Designing an antibody against Ubiquitin-related modifier 1

A glycine, with no side chain to grip, forms the very tip of Ubiquitin-related modifier 1. That tail and the surface beside it make up the site for an antibody Fv.

Target sequence: MSGLVSVKVEFSGGLELLFDNQRSHRVSVPSHVSTSGKKTLNNNEGTDAGEGRPADLAHLILWLRDNLLKEREELFVENGTVRPGILVLVNDTDWELEGEGDYQLRDGDDIVFISTLHGG

Starting antibody: VH: EVQLVESGAEVKKPGSSVKVSCKASGGSSEIVAYSWVRQAPGQGLEWMGRIIHTYDVTRYAQKFQGRVTITADESTSTAYMELSSLRSEDTAVYYCARYGGDLFDVESNYWGQGTTVTVSS VL: QSALTQPASVSGSLGQSVTISCTGTSSDGGTDMPVSWYQQHPGKAPNLMIYDTTRPSGVSNRFSGSKSGNTASLTISGLQAEDEADYYCSSITSKNVRVFGGGTKLTVL

Co-folded model of the target and the binder:
């Protein structure tokens, strides 16, 4: 499907408080994202220049920061990815086993962000 | 309030395994995590790993990867840490700690009394 | 194991203030990591004193945490005899693994 990929996002461990106290969200993001705001970054001389890159979990994280996060972004994102202490599950699997931010989003994916909080 | 009670002291031979339990009693929260921290005699604290019981997700310090297994049993409110291929340098006090609550709740931080494990060569 | 550097010992007189430093590096998991502080008396489990700059309700307001650059600081004002203990800083890496500093022995004179 060109255009959009739809995923379910859940926040837990208190993170939902940063998102209007809503635990579950259905999110649709572009299936391809432009790099640095240039649709011709790689020029149209190549096969992929006009499409950008496939949306991955790293892009979703920043999309959530930019579009749904209501406050205290430092508690969710640090250095372009989730803040340390936040665990990420992709379809009930630790994202560490799925390539972390490089995981390519698929329609119907379930993504969970869990704050581990203090001491853990 | 939550109380954590760890299993009793153990004396082990090199090459064997130890499994320490940590039983929680009292209140609980929706998110429960258990961490294991050890302390060799006269030394500092060393984090071993954590399980987020609610989601069955674990992380281990690189030093212990392949030798440690952390599990939890919700029905008994008990966490376990098993360390295999024991060496004399594994002689330490092993603490469990339990964390729960939301992002802003620092009150849910509880520690067991510590379990002394002695590995005699 | 530790990428967090603390002084081995600090001392202060009753009623005065002391500060314990904890210095990390940005290459270990980022530049703005929350730092926790633990107090440990001999033979006892550690006790959380500060998470980042937040103090648990049961902890005296004489304890405060601050951070500047890659250095976190625990300040204890109005020193009392019972403050004599070992103090550990702790942080979490970008791989979601926790680390502890080497510990600081506080002596109250």
């Amino acid at each position: 499907m060109s255009g959009l990929v739809s995923v379910k996002v859940e926040f837990s461990g208190g993170l939902e408080l940063l998102f209007d106290n809503q635990r579950s969200h259905r999110v649709s993001v572009p299936s391809h994202v432009s790099t640095s705001g240039k649709k011709t970054l790689n020029n149209n001389e190549g096969t992929d220049a006009g499409e950008g890159r496939p949306a991955d979990l790293a892009h979703l994280i920043l999309w959530l920061r930019d579009n749904l996060l209501k406050e205290r972004e430092e508690l969710f994102v640090e250095n372009g990815t989730v803040r340390p202490g936040i665990l990420v599950l992709v379809n009930d699997t630790d994202w560490e086993l799925e390539g972390e931010g490089d995981y390519q989003l698929r329609d119907g994916d379930d993504i969970v962000f869990i704050s581990t909080l203090h001491g853990g | 309030e939550v109380q954590l009670v760890e299993s009793g002291a153990e004396v082990k031979k090199p090459g064997s395994s130890v499994k320490v339990s940590c039983k929680a009693s009292g209140g609980s929260s929706e998110i429960v995590a258990y961490s294991w921290v050890r302390q060799a005699p006269g030394q500092g604290l060393e984090w071993m790993g954590r399980i987020i019981h609610t989601y069955d997700v674990t992380r281990y310090a690189q030093k212990f990867q392949g030798r440690v297994t952390i599990t939890a049993d919700e029905s008994t409110s008990t966490a376990y840490m098993e360390l295999s291929s024991l060496r004399s340098e594994d002689t330490a006090v092993y603490y469990c700690a339990r964390y729960g609550g939301d992002l802003f709740d620092v009150e849910s931080n509880y520690w067991g009394q510590g379990t002394t494990v002695t590995v005699s060569s | 194991q530790s990428a967090l550097t603390q002084p081995a010992s600090v001392s202060g007189s009753l009623g005065q203030s002391v500060t314990i430093s904890c210095t990390g590096t940005s290459s270990d998991g980022g530049t703005d990591m929350p730092v926790s502080w633990y107090q440990q008396h001999p033979g006892k489990a550690p006790n959380l004193m500060i998470y980042d700059t937040t103090r648990p309700s049961g902890v005296s307001n004489r304890f405060s945490g601050s951070k500047s650059g890659n250095t976190a600081s625990l300040t204890i004002s109005g020193l009392q005899a019972e403050d004599e203990a070992d103090y550990y800083c702790s942080s979490i890496t970008s791989k979601n693994v926790r680390v502890f500093g080497g510990g600081t022995k506080l002596t109250v004179l």

Every structure and change in binding here comes from computation, not measurement. Antibody residues are labelled VH or VL and numbered sequentially along each chain; unlabelled residues are the target's. Each step alters the parent sequence, the best design so far, and its swaps are dropped unless stated otherwise.

VH Tyr55 hydrogen-bonds to Ser12 and lies against Leu89, Val112 and Ile114, while VL Tyr51 meets Arg83 and His118. With VH tyrosine 55 to arginine and VL tyrosine 51 to aspartate, how would affinity compare?

Result: Predicted affinity is roughly unchanged. The arginine forms salt bridges with Glu10 and Asp92, and the aspartate hydrogen-bonds to His118, perhaps offsetting the lost contacts.

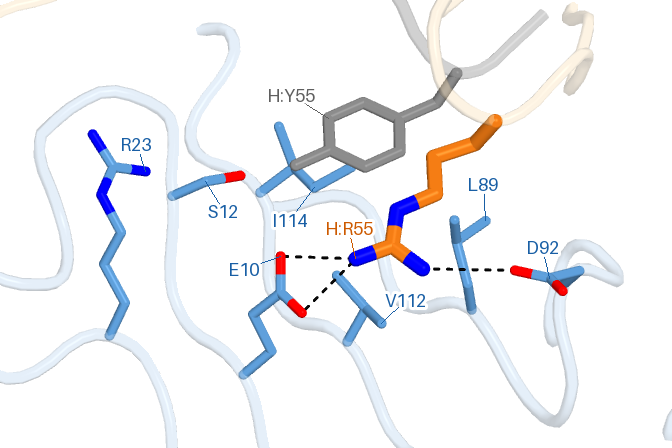
VH tyrosine 55 to arginine near Glu10, Ser12 and Asp92, with the old side chain gray, the new orange and target residues blue. Here and below, any dashes link polar atoms that lie close in one sampled model; the discussion ignores those that don't recur across predictions.

VH Tyr99, in CDR-H3, lines the tail from His118 to Gly120, and VL Ile92 touches Pro84 and Gly85. How do VH tyrosine 99 to leucine and VL isoleucine 92 to threonine alter the interaction?

Result: The modelled interaction is diminished. Leucine reaches only Gly120 and threonine just grazes Gly85, so either loss could be responsible.

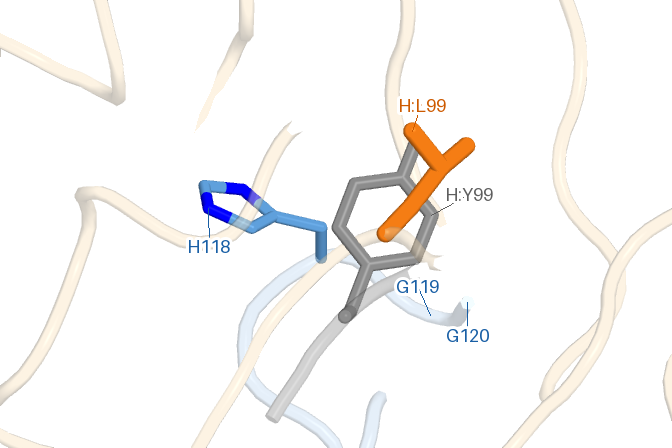
VH tyrosine 99 to leucine beside His118, Gly119 and Gly120.

VH Leu103 bonds backbone to backbone with Gly13 and covers Gly14, Leu15, Leu18 and Leu75; VH Val106 brushes His118. Given VH leucine 103 to isoleucine and VH valine 106 to isoleucine, is binding predicted to drop?

Result: No, it is predicted to stay level. VH Ile103 gives up Leu15 and Leu18 but keeps the backbone bond, which may matter more. VH Ile106 makes no lasting contact.

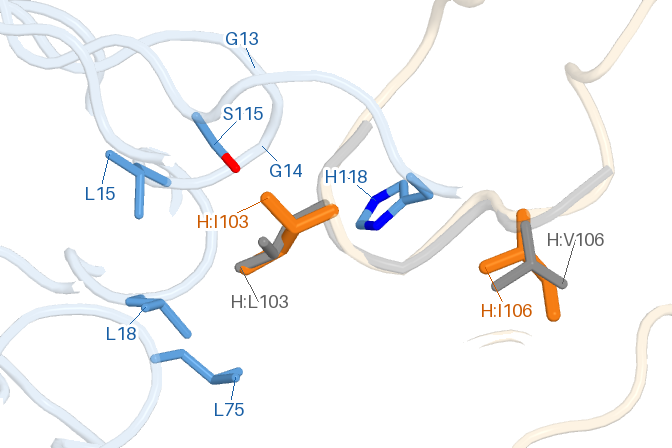
VH leucine 103 and valine 106, each to isoleucine, with Gly13, Leu75 and His118.

The same VH leucine faces a hydrophobic patch, and VL Tyr51, in the framework, hydrogen-bonds to Arg83. Following VH leucine 103 to lysine and VL tyrosine 51 to phenylalanine, how does the antibody compare?

Result: It is predicted to bind worse. Lysine loses the Gly13 bond and the target's leucines, probably because its charge suits them poorly. Phenylalanine meets Leu117 and has no hydroxyl for Arg83.

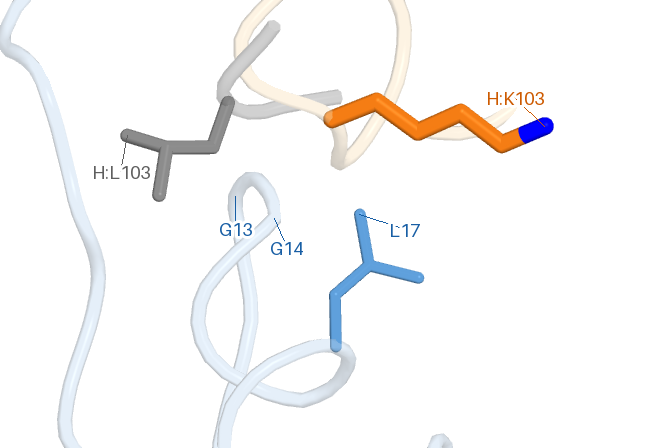
VH leucine 103 to lysine near Gly13, Gly14 and Leu17, with the old antibody overlaid on the new pose.

VH Gly101 skims Leu117, and VL Pro34 rests against Arg83. Do VH glycine 101 to leucine and VL proline 34 to serine improve complementarity?

Result: Yes, computed binding improves, and both swaps enter the parent sequence. Leucine settles against Thr116, plausibly filling empty space, while serine eases away from Arg83. Their contributions cannot be separated.

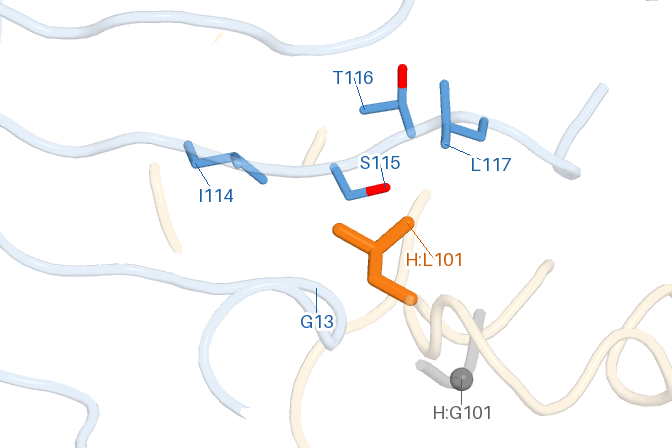
VH glycine 101 to leucine beside Thr116 and Leu117.

VH Leu103 now also reaches Leu117, while VH Asn109 hardly meets Gly120. Imagine VH leucine 103 to methionine with VH asparagine 109 to glutamate: how would affinity compare?

Result: Predicted affinity is higher, and both swaps are carried forward. Methionine keeps the leucine's contacts. Glutamate touches Gly119 and hydrogen-bonds to the Gly120 backbone, while VL Tyr38 and VL Arg98 gain bonds to the tail. A better-held tail may explain the gain.

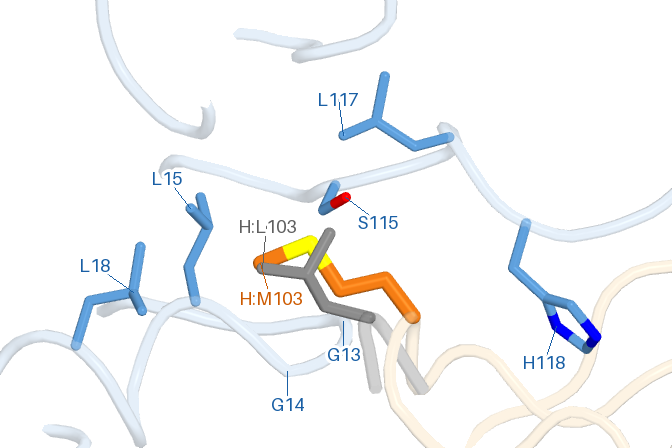
VH leucine 103 to methionine among Leu15, Leu18 and Leu117.

VH Tyr99 lies along His118 and Gly119, with VH Val106 at the edge of His118. What do VH tyrosine 99 to asparagine and VH valine 106 to isoleucine do to the interaction?

Result: They leave it about the same in the prediction. Both new residues keep the old contacts, suggesting that the aromatic ring is dispensable.

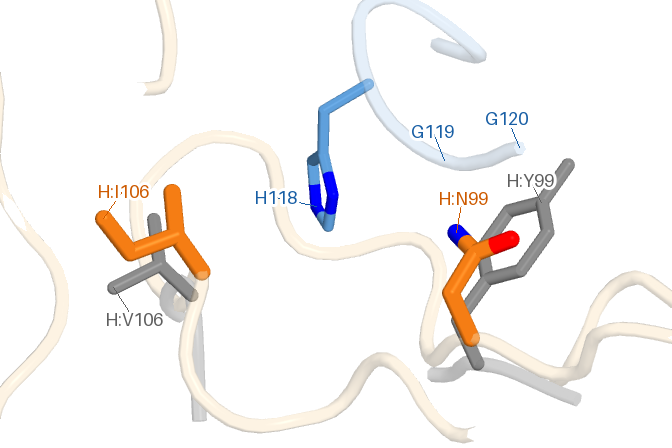
VH tyrosine 99 to asparagine and valine 106 to isoleucine near His118 and Gly119.

VH Arg59 touches Leu87 and pairs with Asp94 and Glu96; VH Phe104 covers Gly14, Leu17, Leu18 and Leu75. With VH arginine 59 to lysine and VH phenylalanine 104 to isoleucine, should binding drop?

Result: Yes, it is predicted to drop sharply. Lysine keeps the salt bridges but leaves Leu87. Isoleucine retains only Leu17, and VH Met103 loses its Gly13 bond, so the ring may brace CDR-H3.

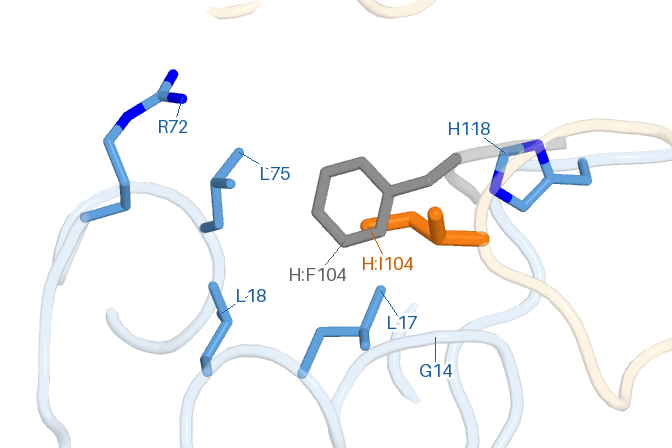
VH phenylalanine 104 to isoleucine among Leu17, Leu18 and Leu75.

VH Ile52, in CDR-H2, sits loosely by Leu87, Ile114 and Thr116, while VH Phe104 spans the leucine patch. How does the antibody fare after VH isoleucine 52 to glutamine and VH phenylalanine 104 to methionine?

Result: It is expected to bind far worse. Glutamine fits closer to Leu87 and Ile114, but methionine holds only Leu75 and the Gly13 bond goes again. A flexible chain seems a poor substitute for the ring.

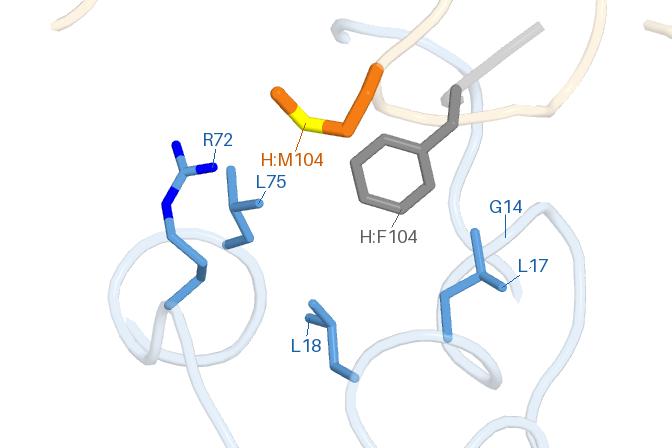
VH phenylalanine 104 to methionine among Leu17, Leu18 and Leu75.

VH Tyr99 contacts His118 and Gly119, and VH Leu101 contacts Thr116. Do VH tyrosine 99 to asparagine and VH leucine 101 to tyrosine improve the fit?

Result: No, modelled binding worsens greatly. Asparagine was tolerated in an earlier step, so suspicion falls on VH Tyr101. It still meets Thr116, but its bulk may disturb its neighbours: VH Arg50 loses Thr116 and VH Ser35 loses Gly120.

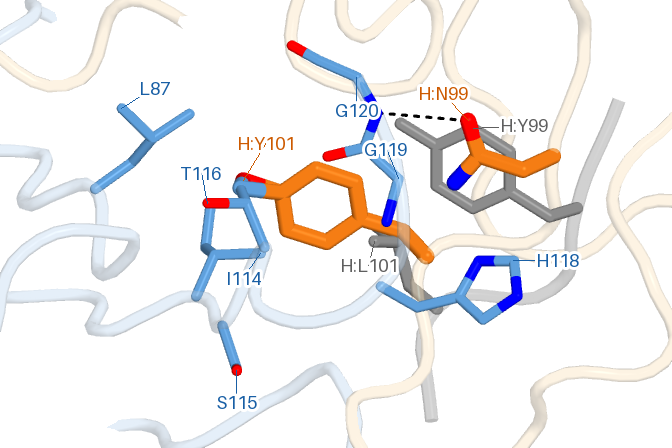
VH leucine 101 to tyrosine and tyrosine 99 to asparagine near Thr116 and Gly119.

VH Met103 sits in the leucine patch, and VL Arg98, in CDR-L3, hydrogen-bonds to the backbone of Thr116, Leu117 and Gly119. Where would VH methionine 103 to leucine and VL arginine 98 to glutamine leave affinity?

Result: Predicted affinity is lower. Leucine keeps the Gly13 bond but covers less, and glutamine merely touches Gly119. Losing the arginine's bonds is a likely cost.

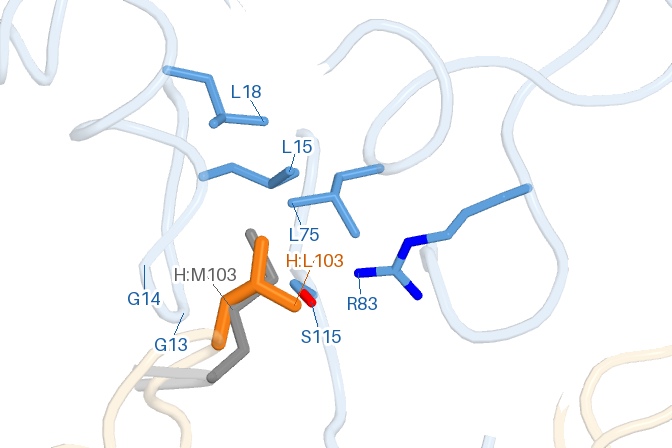
VH methionine 103 to leucine near Gly13, Leu18 and Leu75.

VH Tyr99 flanks the tail, and VH Met103 holds Gly13 and the nearby leucines. How do VH tyrosine 99 to serine and VH methionine 103 to tyrosine affect the interaction?

Result: The computed interaction is greatly diminished. Serine still reaches the tail, but VH Tyr103 trades Gly13 and the whole patch for a backbone hydrogen bond with His118. Its ring is probably too large.

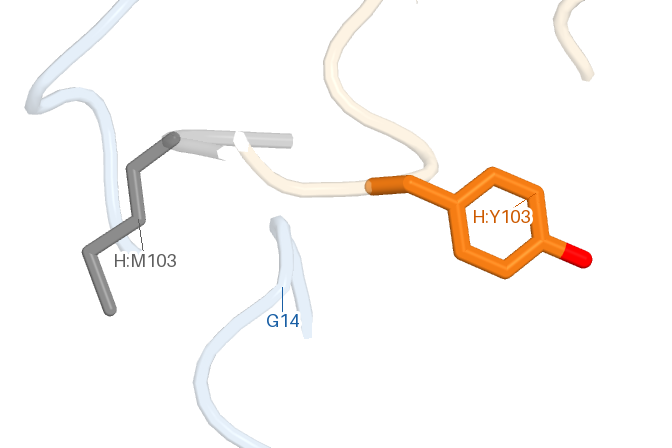
VH methionine 103 to tyrosine near Gly14, with the old antibody overlaid on the new pose.

VH Ile31 grazes Ser12 and Arg23, and VL Asn96 hydrogen-bonds to the backbone of Gly85 and Ile86. Assuming VH isoleucine 31 to glutamine and VL asparagine 96 to tyrosine, does binding fall?

Result: Yes, it is predicted to fall. Glutamine bonds to Ser12 and tyrosine spreads from Pro84 to Leu87, apparently without repaying the lost backbone bonds.

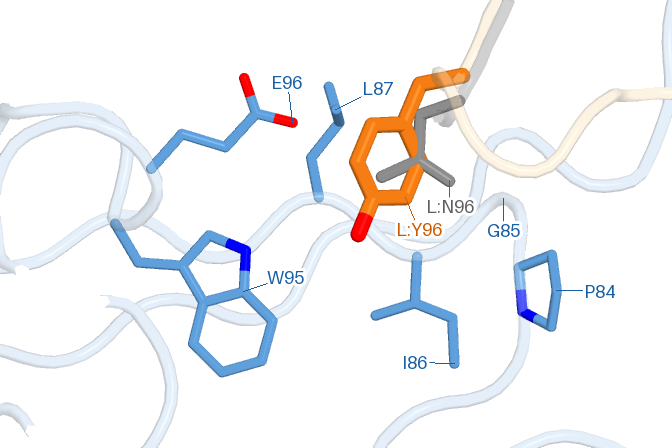
VL asparagine 96 to tyrosine beside Gly85, Ile86 and Leu87.

VH Phe104 rests on the target's leucines, while VL Arg98 clasps the tail. Following VH phenylalanine 104 to serine and VL arginine 98 to lysine, how does binding compare?

Result: It is far worse in the model. Lysine preserves the hydrogen bonds, though less snugly, while serine makes no stable contact and the Gly13 bond disappears. The missing ring is the likelier cause.

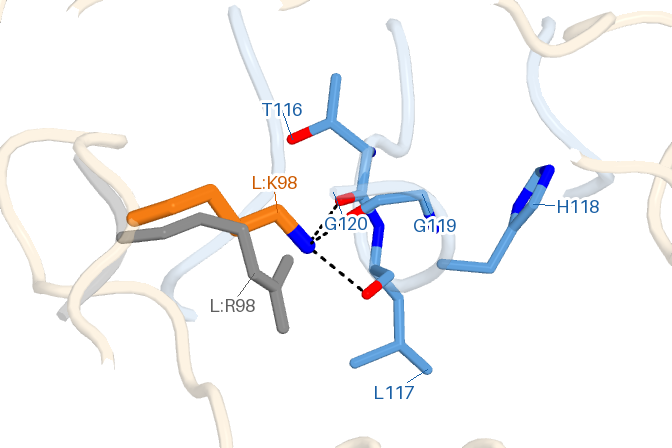
VL arginine 98 to lysine along Thr116 to Gly120.

VH Tyr99 meets His118 and Gly119, and VL Ile92 now touches Gly85 and Thr116. Do VH tyrosine 99 to glutamine and VL isoleucine 92 to valine improve complementarity?

Result: No, predicted binding worsens. Glutamine bonds to the Gly119 backbone, but the shorter valine loses Thr116, and VH Ser35 and VH Trp47 release Gly120. The tail may be less well seated.

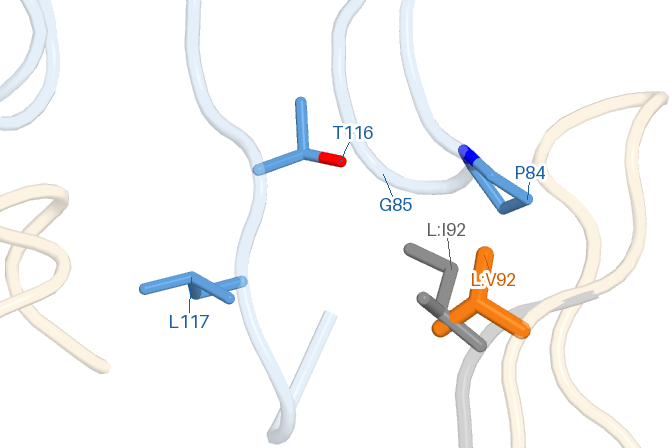
VL isoleucine 92 to valine near Pro84, Gly85 and Thr116.

The best design carries VH Leu101, VH Met103, VH Glu109 and VL Ser34, and is predicted to bind far better than the start, with a confidently modelled interface.

Final antibody: VH: EVQLVESGAEVKKPGSSVKVSCKASGGSSEIVAYSWVRQAPGQGLEWMGRIIHTYDVTRYAQKFQGRVTITADESTSTAYMELSSLRSEDTAVYYCARYGLDMFDVESEYWGQGTTVTVSS VL: QSALTQPASVSGSLGQSVTISCTGTSSDGGTDMSVSWYQQHPGKAPNLMIYDTTRPSGVSNRFSGSKSGNTASLTISGLQAEDEADYYCSSITSKNVRVFGGGTKLTVL

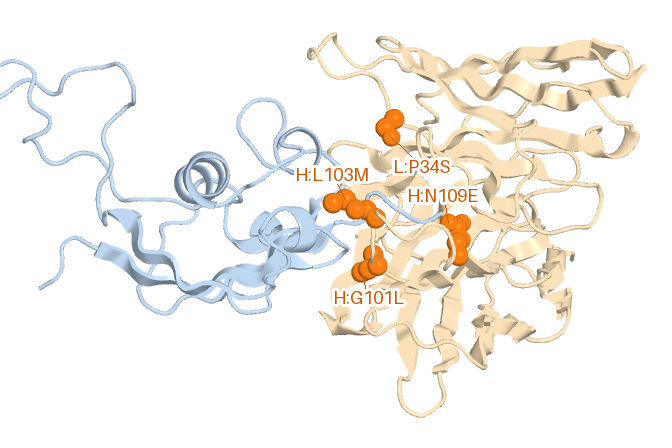
The final complex, with the target pale blue, the antibody pale orange and the changed side chains as orange spheres.

The predictions favor covering the target's leucine patch with phenylalanine at VH 104 and a methionine or similar aliphatic residue at VH 103 that preserves the Gly13 backbone bond. They also favor enclosing the tail, with VH Leu101 and VL Ile92 against Thr116, and VH Glu109 and VL Arg98 hydrogen-bonding to its backbone. VL Asn96, VH Tyr55 and VH Arg59 supply polar contacts nearby.

With the caution that all swaps came in pairs, the things to avoid are charge or a large ring at VH 103, tyrosine at VH 101, losing the ring at VH 104, a shorter side chain at VL 92, and giving up hydrogen bonds to the target's backbone at VL 96 or VL 98.